The target was FliG, a switch protein of the bacterial flagellar motor, in a sequence that may represent a single domain. The site was largely helical, with a hydrophobic patch bordered by polar and charged side chains, and the binder was an antibody Fv.

Target sequence: MFEDIVKLSNIALQRTLKEVDNDVLTMALKGTNEEISNKINANISKRLQELIKENMEYMGPVRVRDVEQAQQKIVNVIRKLEDEGEIEISRGGTDEEFVV

Starting Fv: VH: EVQLVESGGGLVQPGGSLRLSCAASGFKSNFDFIHWVRQAPGKGLEWVASIYLAIGSTYYADSVKGRFTISADTSKNTAYLQMNSLRAEDTAVYYCAREYIWYGPSEDAGIHYWGQGTLVTVSS VL: DIQMTQSPSSLSASVGDRVTITCRASQDIGNALAWYQQKPGKAPKLLIYSASILESGVPSRFSGSRSGTDFTLTISSLQPEDFATYYCQQLDEDRDTLTFGQGTKVEIK

The predicted pose of the binder on its target:
């Protein structure tokens, strides 16, 4: 589920976003909750955050179907990267970060 | 592979006009800026103008405001620089450059793709 | 407006030397600075973006660093292909304008 993106480590999320077009990310974030938006924004530049915000405002209302399709594309990227061993996903565990 | 090809340079008299084109390929999204950067013979790089392709917002160096106009036709993947009221100091190689905004927590700054340049000579 | 001061304007060096080039911003620009290499008759090539991040395909002998408003490009062991002119470039995120430093020509000694 797209909502589970908040459970990714910052490194895994950054790796995922590298494979996602910024147009897809912009559509996927339309109308999302604050937790998802905060997680994404913590992993992208301030400049990209502002461009996404501007693009969202310029788009206006969008179809829920289009948002869901964009979110599914991101979920598919996550699954592909996990299957390829490029990222690791913590399931059923804690989302603890480690300090070295 | 990203490629940029400038065209439209040439010799023009002071007060004249010239339109440069920048044809682009290989980009993945509309989060691109197109920049024009010029270099006078034997001199350094000077930013001229930018356009944000998604919205069409434009930005200009003070030295060209009111004389130059940047525009884009995203359906043709082409940007333009209309140069009017040309002066001798506008003589330069004009580079088209494309900045794609990638994700990451780092501050943005960097223009990843550059064309070969097109020479504009403003002389009597 | 943000002013950039790049120094030196030129330097002579030998293969194997450690070379440093500095850009100073007149106000805080965060990490919004890039470094470019340009050889005669060629377009600039991005070396470093976001002050310290190495562009893909650029040799690891190049590095960038920041201390406050002072930015440094370092070439740890100069190679023959590194004789070129180097430019810093800042982004004014508030105005969406760009400024290049004056350039530093690195010549063979």
């Amino acid at each position: 589920m797209f909502e589970d993106i908040v459970k990714l480590s910052n490194i895994a999320l950054q790796r995922t976003l590298k494979e996602v077009d910024n147009d897809v990310l912009t559509m996927a974030l339309k109308g999302t909750n604050e937790e998802i938006s905060n997680k994404i924004n913590a992993n992208i530049s301030k400049r990209l955050q502002e461009l996404i915000k501007e693009n969202m405002e310029y788009m206006g209302p969008v179809r829920v179907r289009d948002v869901e399709q964009a979110q599914q594309k991101i979920v598919n990227v996550i699954r592909k990267l996990e299957d390829e061993g490029e990222i690791e996903i913590s399931r059923g565990g804690t989302d603890e970060e480690f300090v070295v | 592979e990203v490629q940029l090809v400038e065209s439209g340079g040439g010799l023009v008299q002071p007060g004249g006009s010239l339109r440069l084109s920048c044809a682009a390929s290989g980009f993945k999204s509309n989060f691109d800026f197109i920049h024009w950067v010029r270099q006078a013979p034997g001199k350094g790089l000077e930013w001229v103008a930018s356009i944000y392709l998604a919205i069409g917002s434009t930005y200009y160096a003070d030295s060209v405001k009111g004389r130059f106009t940047i525009s884009a036709d995203t359906s043709k993947n082409t940007a333009y620089l209309q140069m009017n009221s040309l002066r001798a100091e506008d003589t330069a190689v004009y580079y088209c450059a494309r900045e794609y905004i990638w994700y990451g927590p780092s501050e943005d700054a960097g223009i990843h793709y550059w064309g070969q340049g097109t020479l504009v000579t403003v002389s009597s | 407006d943000i002013q950039m001061t790049q120094s030196p304007s030129s330097l002579s060096a030998s293969v194997g030397d450690r070379v440093t080039i500095t850009c100073r911003a007149s106000q805080d620009i965060g990490n919004a600075l890039a470094w470019y290499q340009q050889k005669p008759g060629k377009a600039p090539k991005l070396l470093i973006y976001s002050a310290s991040i190495l562009e893909s395909g650029v040799p690891s002998r190049f590095s960038g660093s920041r201390s406050g408003t002072d930015f440094t490009l370092t070439i740890s062991s100069l190679q023959p292909e590194d004789f070129a002119t180097y430019y810093c470039q800042q982004l004014d995120e508030d105005r969406d304008t760009l400024t290049f430093g004056q350039g530093t020509k690195v010549e063979i000694k």

Numbering runs sequentially along each chain. All structures, and all gains, losses and ties described here, came from computation rather than measurement.

At the start, heavy-chain residues covered target L48, L51 and I52, while heavy-chain E99 formed a salt bridge with target R47. Each variant was built on the best design so far, called the parent.

## Variant 1: heavy-chain F31M

Heavy-chain F31, in CDR-H1, lay against target N22, L48, L51, I52 and N55. The F31M change seemed to do nothing for predicted binding and was not kept. Methionine gave up target L48 but reached D23, suggesting that a flexible hydrophobic chain could stand in for the ring.

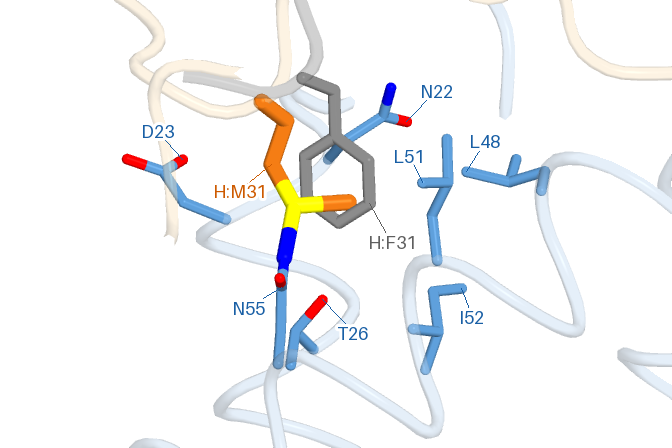
Heavy-chain F31M near target N22, L48, L51 and I52, with the old side chain gray, the new one orange and the target's residues blue. Only one of the repeated predictions is pictured each time, with dashes for its possible hydrogen bonds; a bond that most other predictions lack is treated as absent in the text.

## Variant 2: heavy-chain D108Y

Heavy-chain D108, in CDR-H3, only grazed target S45 and R47. With D108Y, the modelled grip was about the same, and the parent stayed. Tyrosine merely brushed target R47, so neither side chain appeared to contribute much.

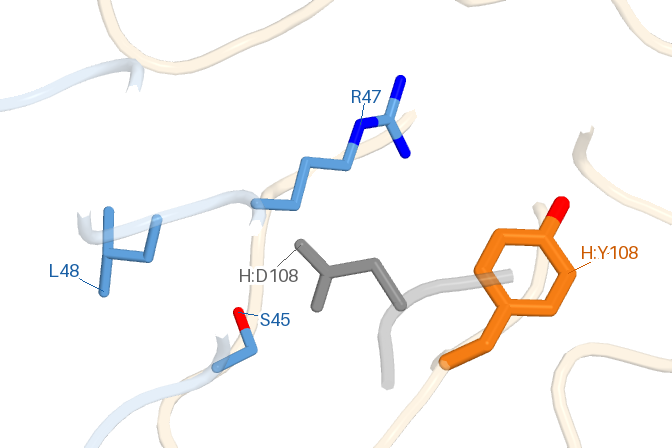
Heavy-chain D108Y near target S45, R47 and L48.

## Variant 3: heavy-chain K28R

Heavy-chain K28, in CDR-H1, had no lasting contact with the target. The K28R variant was a comparable predicted hit and was set aside. Arginine formed a salt bridge with target D21, and heavy-chain Y103 gained a hydrogen bond to target N22, but heavy-chain P105 left target Q14. These shifts may have cancelled out.

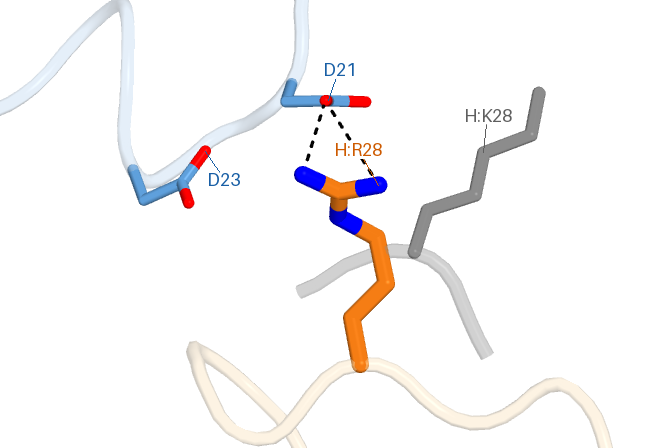
Heavy-chain K28R near target D21 and D23.

## Variant 4: heavy-chain I55F and Y100W

Heavy-chain I55, in CDR-H2, rested on target E54 and Y58, while heavy-chain Y100, in CDR-H3, skimmed target N22. Together, I55F and Y100W seemed to hurt predicted binding and were dropped. The complex could not be modelled reliably. Extra bulk was a possible cause, but neither change could be blamed individually.

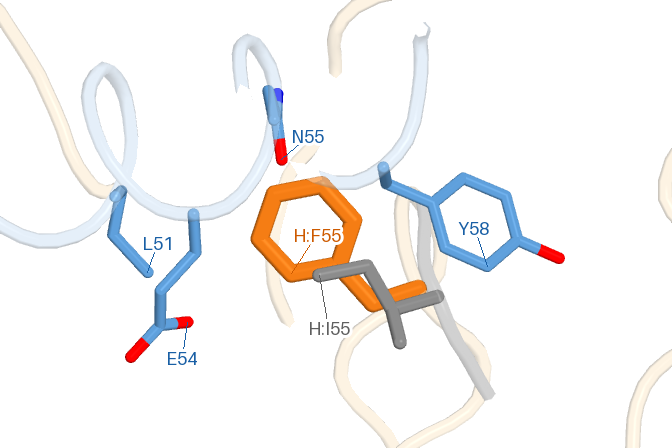
Heavy-chain I55F overlaid on the parent's pose, near target E54, N55 and Y58.

## Variant 5: heavy-chain Y103S

Heavy-chain Y103, in CDR-H3, leaned on target L17 and K18. With Y103S, the binder was predicted to grip better and became the parent. Serine hydrogen-bonded to target N22 and the backbone of V20, while heavy-chain N30 gained a hydrogen bond to target D23. The shorter side chain probably placed its hydroxyl where these polar groups could use it.

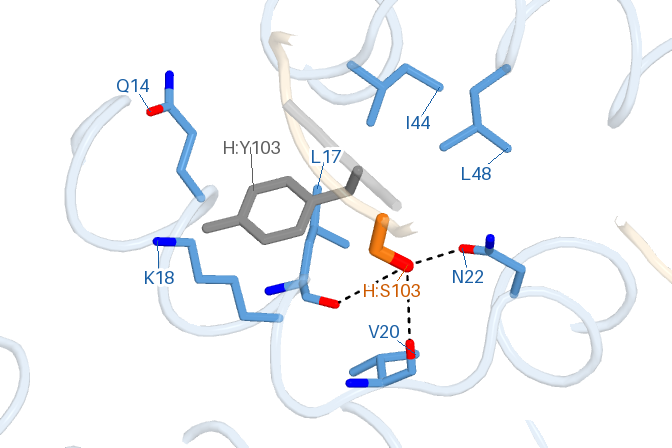
Heavy-chain Y103S near target L17, K18, V20 and N22.

## Variant 6: heavy-chain I55T

Heavy-chain I55 offered only a hydrocarbon surface to target E54 and Y58. The I55T variant was a stronger predicted hit and was carried forward. Threonine kept both contacts and added a hydrogen bond to target E54, which also gained a hydrogen bond from heavy-chain S57 and packing from heavy-chain Y52. Threonine is branched like isoleucine, but its hydroxyl likely suited the carboxylate better.

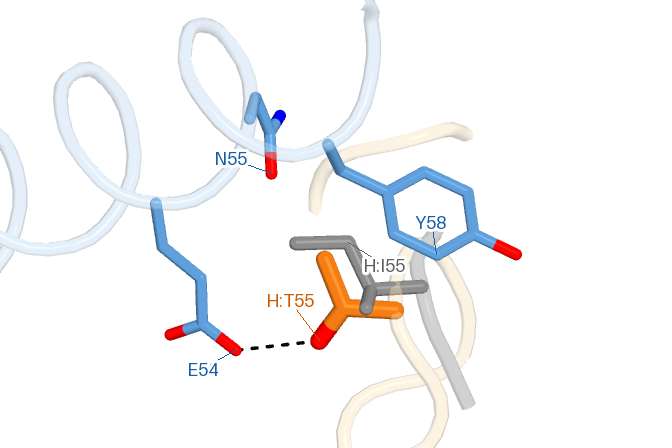
Heavy-chain I55T near target E54, N55 and Y58.

## Variant 7: light-chain G30E

Light-chain G30, in CDR-L1, made no persistent target contact. The G30E change seemed to leave predicted binding where it was and was not adopted. Glutamate found no steady partner either, presumably staying exposed to solvent.

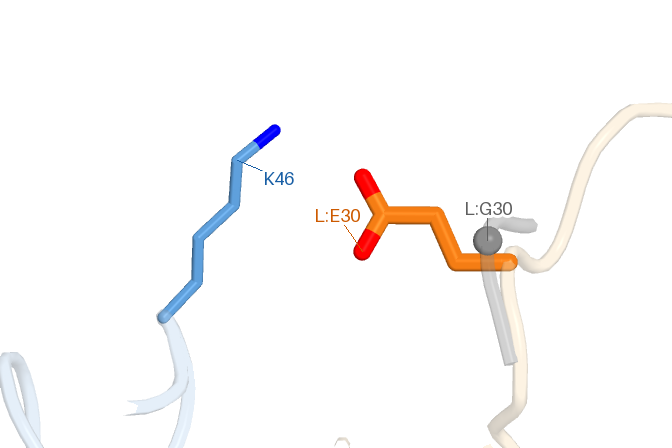
Light-chain G30E with target K46.

## Variant 8: heavy-chain Y52F

Heavy-chain Y52, in CDR-H2, touched target L51, E54 and N55 and hydrogen-bonded to the last. With Y52F, the modelled grip was far better, making this the new parent.

Phenylalanine touched only target L51. Heavy-chain T55, I101 and S103 gained packing on target N55, L48 and L17, respectively, while heavy-chain N30 lost target D23 and light-chain D94 lost a salt bridge to target K46. The contacts did not readily explain so large a gain. Perhaps the hydroxyl had been costly to bury, or had kept neighbouring residues from settling.

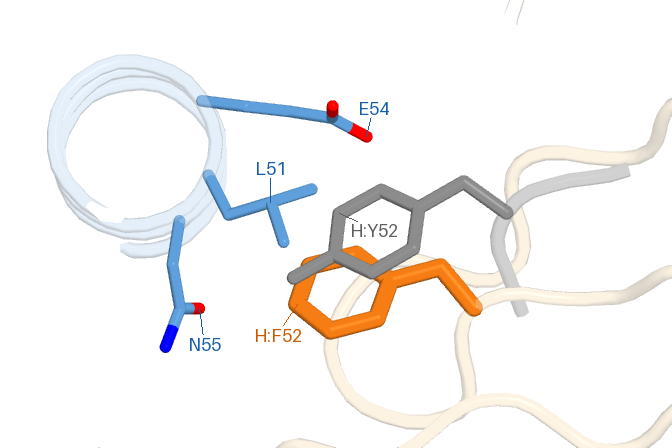
Heavy-chain Y52F near target L51, E54 and N55.

## Variant 9: heavy-chain W102S and light-chain A32Y

Heavy-chain W102, in CDR-H3, made slight contact with target L48, and light-chain A32, in CDR-L1, had no steady partner. The variant with W102S and A32Y was a stronger predicted hit, and both changes were kept.

The serine only brushed target N22 and L48, whereas the tyrosine packed against target R47 and hydrogen-bonded to its backbone. Light-chain E93 also bonded to that backbone, though it came near the like-charged target E50. Heavy-chain S29 gained a hydrogen bond to target D23, and heavy-chain S103 left target L17. Enclosing R47 plausibly helped, but the two changes shared the credit.

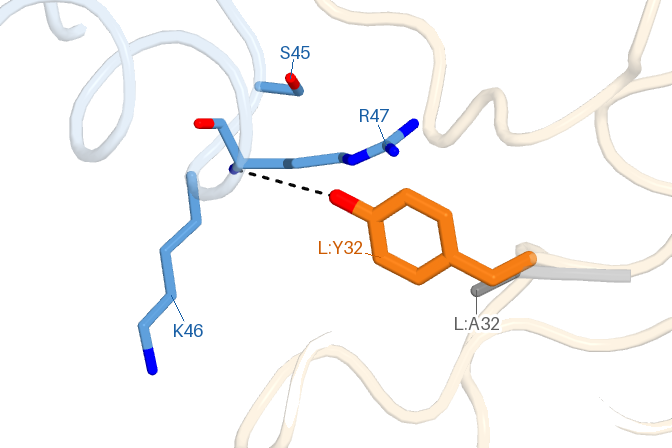
Light-chain A32Y near target S45, K46 and R47.

## Variant 10: heavy-chain F31I

Heavy-chain F31 still spanned target N22, L48, L51, I52 and N55. The F31I change seemed to hurt predicted binding and was discarded. Isoleucine missed target L48 and I52, and despite some new heavy-chain contacts, both light-chain hydrogen bonds to the target R47 backbone disappeared. Methionine had retained I52, so isoleucine probably lacked the necessary reach.

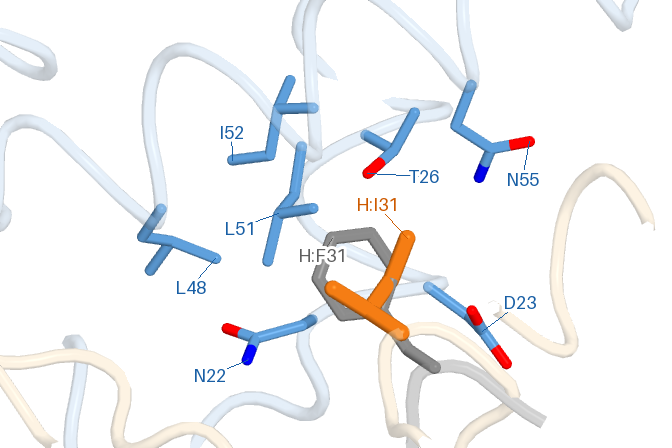
Heavy-chain F31I near target L48, L51, I52 and N55.

## Variant 11: heavy-chain P105S

Heavy-chain P105, in CDR-H3, sat against target Q14 and N43. With P105S, the predicted grip was worse, so proline remained. Serine touched target I44 instead, and heavy-chain D108 and light-chain E93 lost their hydrogen bonds to target R47. Proline's rigid ring may have held the loop in a useful shape.

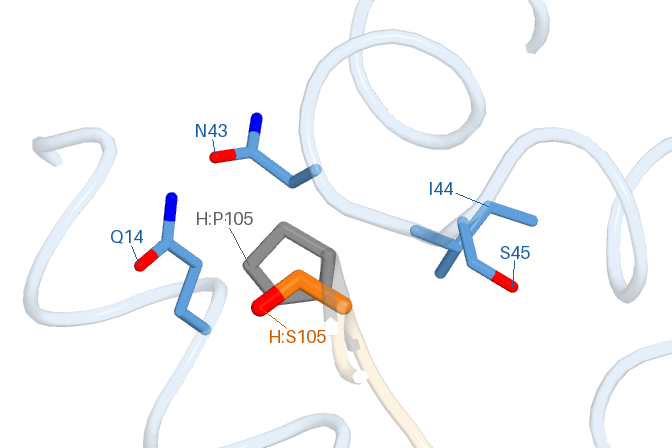
Heavy-chain P105S near target Q14, N43 and I44.

## Variant 12: heavy-chain S29G and light-chain Y32N

Heavy-chain S29, in CDR-H1, hydrogen-bonded to target D23, while light-chain Y32 held target R47 through packing and a bond to its backbone. The variant with S29G and Y32N was a weaker predicted hit and was not kept. Glycine hardly reached target D23, although heavy-chain N30 gained a backbone bond there. Asparagine made no stable contact, and light-chain E93 lost its bond to target R47. Either change could have caused the decline.

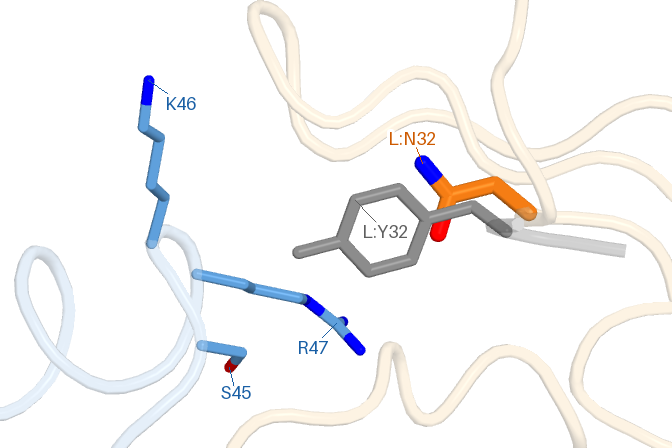
Light-chain Y32N near target S45, K46 and R47.

## Variant 13: heavy-chain F33M

Heavy-chain F33, in CDR-H1, packed against target L51. The F33M change seemed to make no real difference to predicted binding, and the parent stood. Methionine preserved that contact, though heavy-chain F31 lost target N55. An aromatic ring appeared unnecessary at position 33.

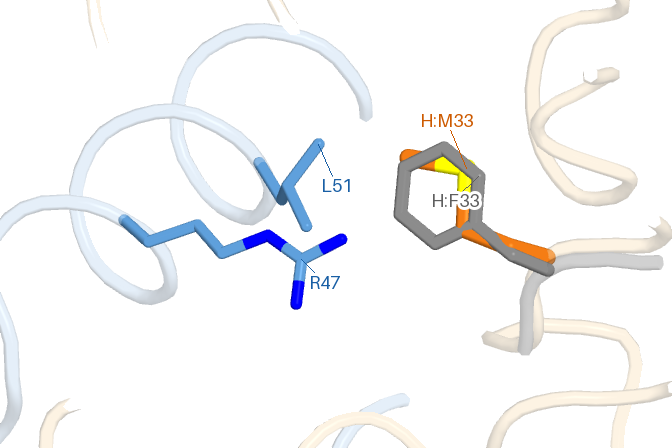
Heavy-chain F33M near target R47 and L51.

## Variant 14: heavy-chain S102A

Heavy-chain S102 lay just within reach of target N22 and L48. With S102A, the computed grip was about the same, and serine stayed. Alanine made the same faint contacts, and heavy-chain S103 regained target L17. The hydroxyl at 102 was probably dispensable.

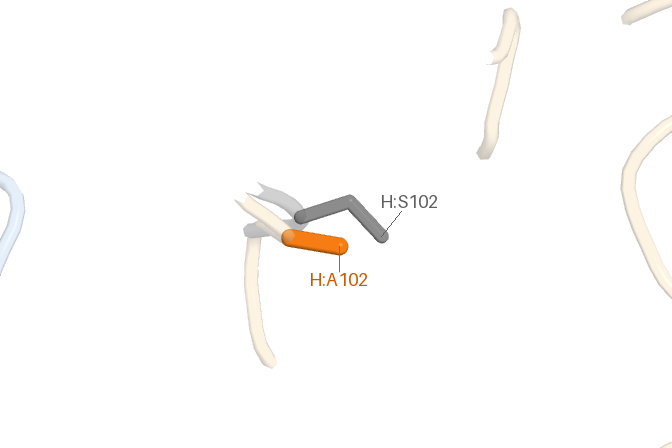
Heavy-chain S102A, with no target residue close enough to be drawn.

## Variant 15: heavy-chain G104N

Heavy-chain G104, in CDR-H3, shared a backbone-to-backbone hydrogen bond with target S45. The G104N variant was a weaker predicted hit and was dropped. Asparagine had no lasting contact, and although heavy-chain P105 gained target I44, heavy-chain D108 and light-chain Y32 lost their bonds to target R47. Glycine likely allowed a close approach or a backbone turn that a side chain disrupted.

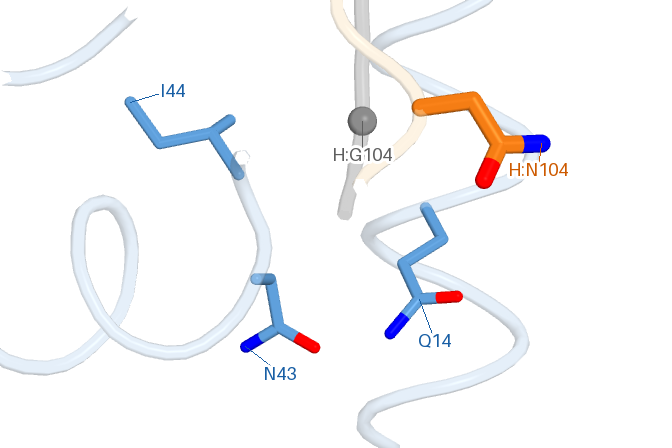
Heavy-chain G104N near target Q14, N43 and I44.

## Variant 16: heavy-chain F33K

Heavy-chain F33 again had target L51 as its partner. The F33K change seemed to do nothing to predicted binding overall and was not adopted. Lysine left target L51 and put its positive charge near target R47, while light-chain Y32 lost its hydrogen bond there. New packing by heavy-chain F31 on target D23 and heavy-chain F52 on target E54 may have compensated. As with methionine, the position looked tolerant.

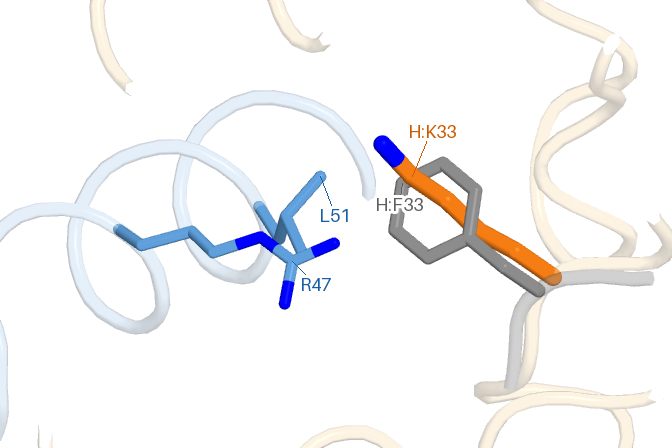
Heavy-chain F33K near target R47 and L51.

## The best design and what the target wanted

The best design was variant 9, carrying heavy-chain Y52F, I55T, W102S and Y103S with light-chain A32Y. It was predicted to bind far better than the start, with a confidently modelled interface.

Final Fv: VH: EVQLVESGGGLVQPGGSLRLSCAASGFKSNFDFIHWVRQAPGKGLEWVASIFLATGSTYYADSVKGRFTISADTSKNTAYLQMNSLRAEDTAVYYCAREYISSGPSEDAGIHYWGQGTLVTVSS VL: DIQMTQSPSSLSASVGDRVTITCRASQDIGNYLAWYQQKPGKAPKLLIYSASILESGVPSRFSGSRSGTDFTLTISSLQPEDFATYYCQQLDEDRDTLTFGQGTKVEIK

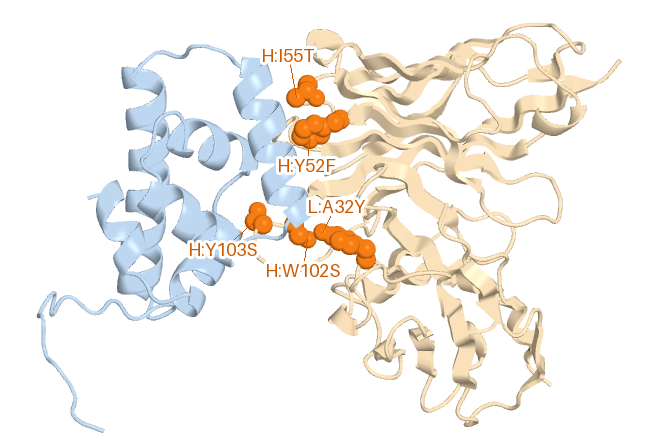
The whole final complex, with the target pale blue, the binder pale orange and side chains that differ from the start as orange spheres.

The predictions favored hydrophobic cover over target L48, L51 and I52, supplied by heavy-chain F31, F52 and I101. Position 31 appeared to need reach, and position 52 did much better without a hydroxyl. At the polar border, they favored small hydroxyl-bearing residues: heavy-chain T55 beside target E54, and serine at heavy-chain 103, near target N22.

Target R47 was the other focus, held by heavy-chain E99 and D108 and light-chain Y32, L91 and E93, although Y32 was only ever introduced or removed alongside another change. Heavy-chain G104 and P105 were best left intact, probably to preserve the shape of CDR-H3. Heavy-chain 33 tolerated quite different side chains, and new charges at light-chain 30 or heavy-chain 33 brought no predicted gain.

The predictions argued against isoleucine at heavy-chain 31, enlarging heavy-chain 55 and 100 together, and stripping the heavy-chain S29 and light-chain Y32 contacts together.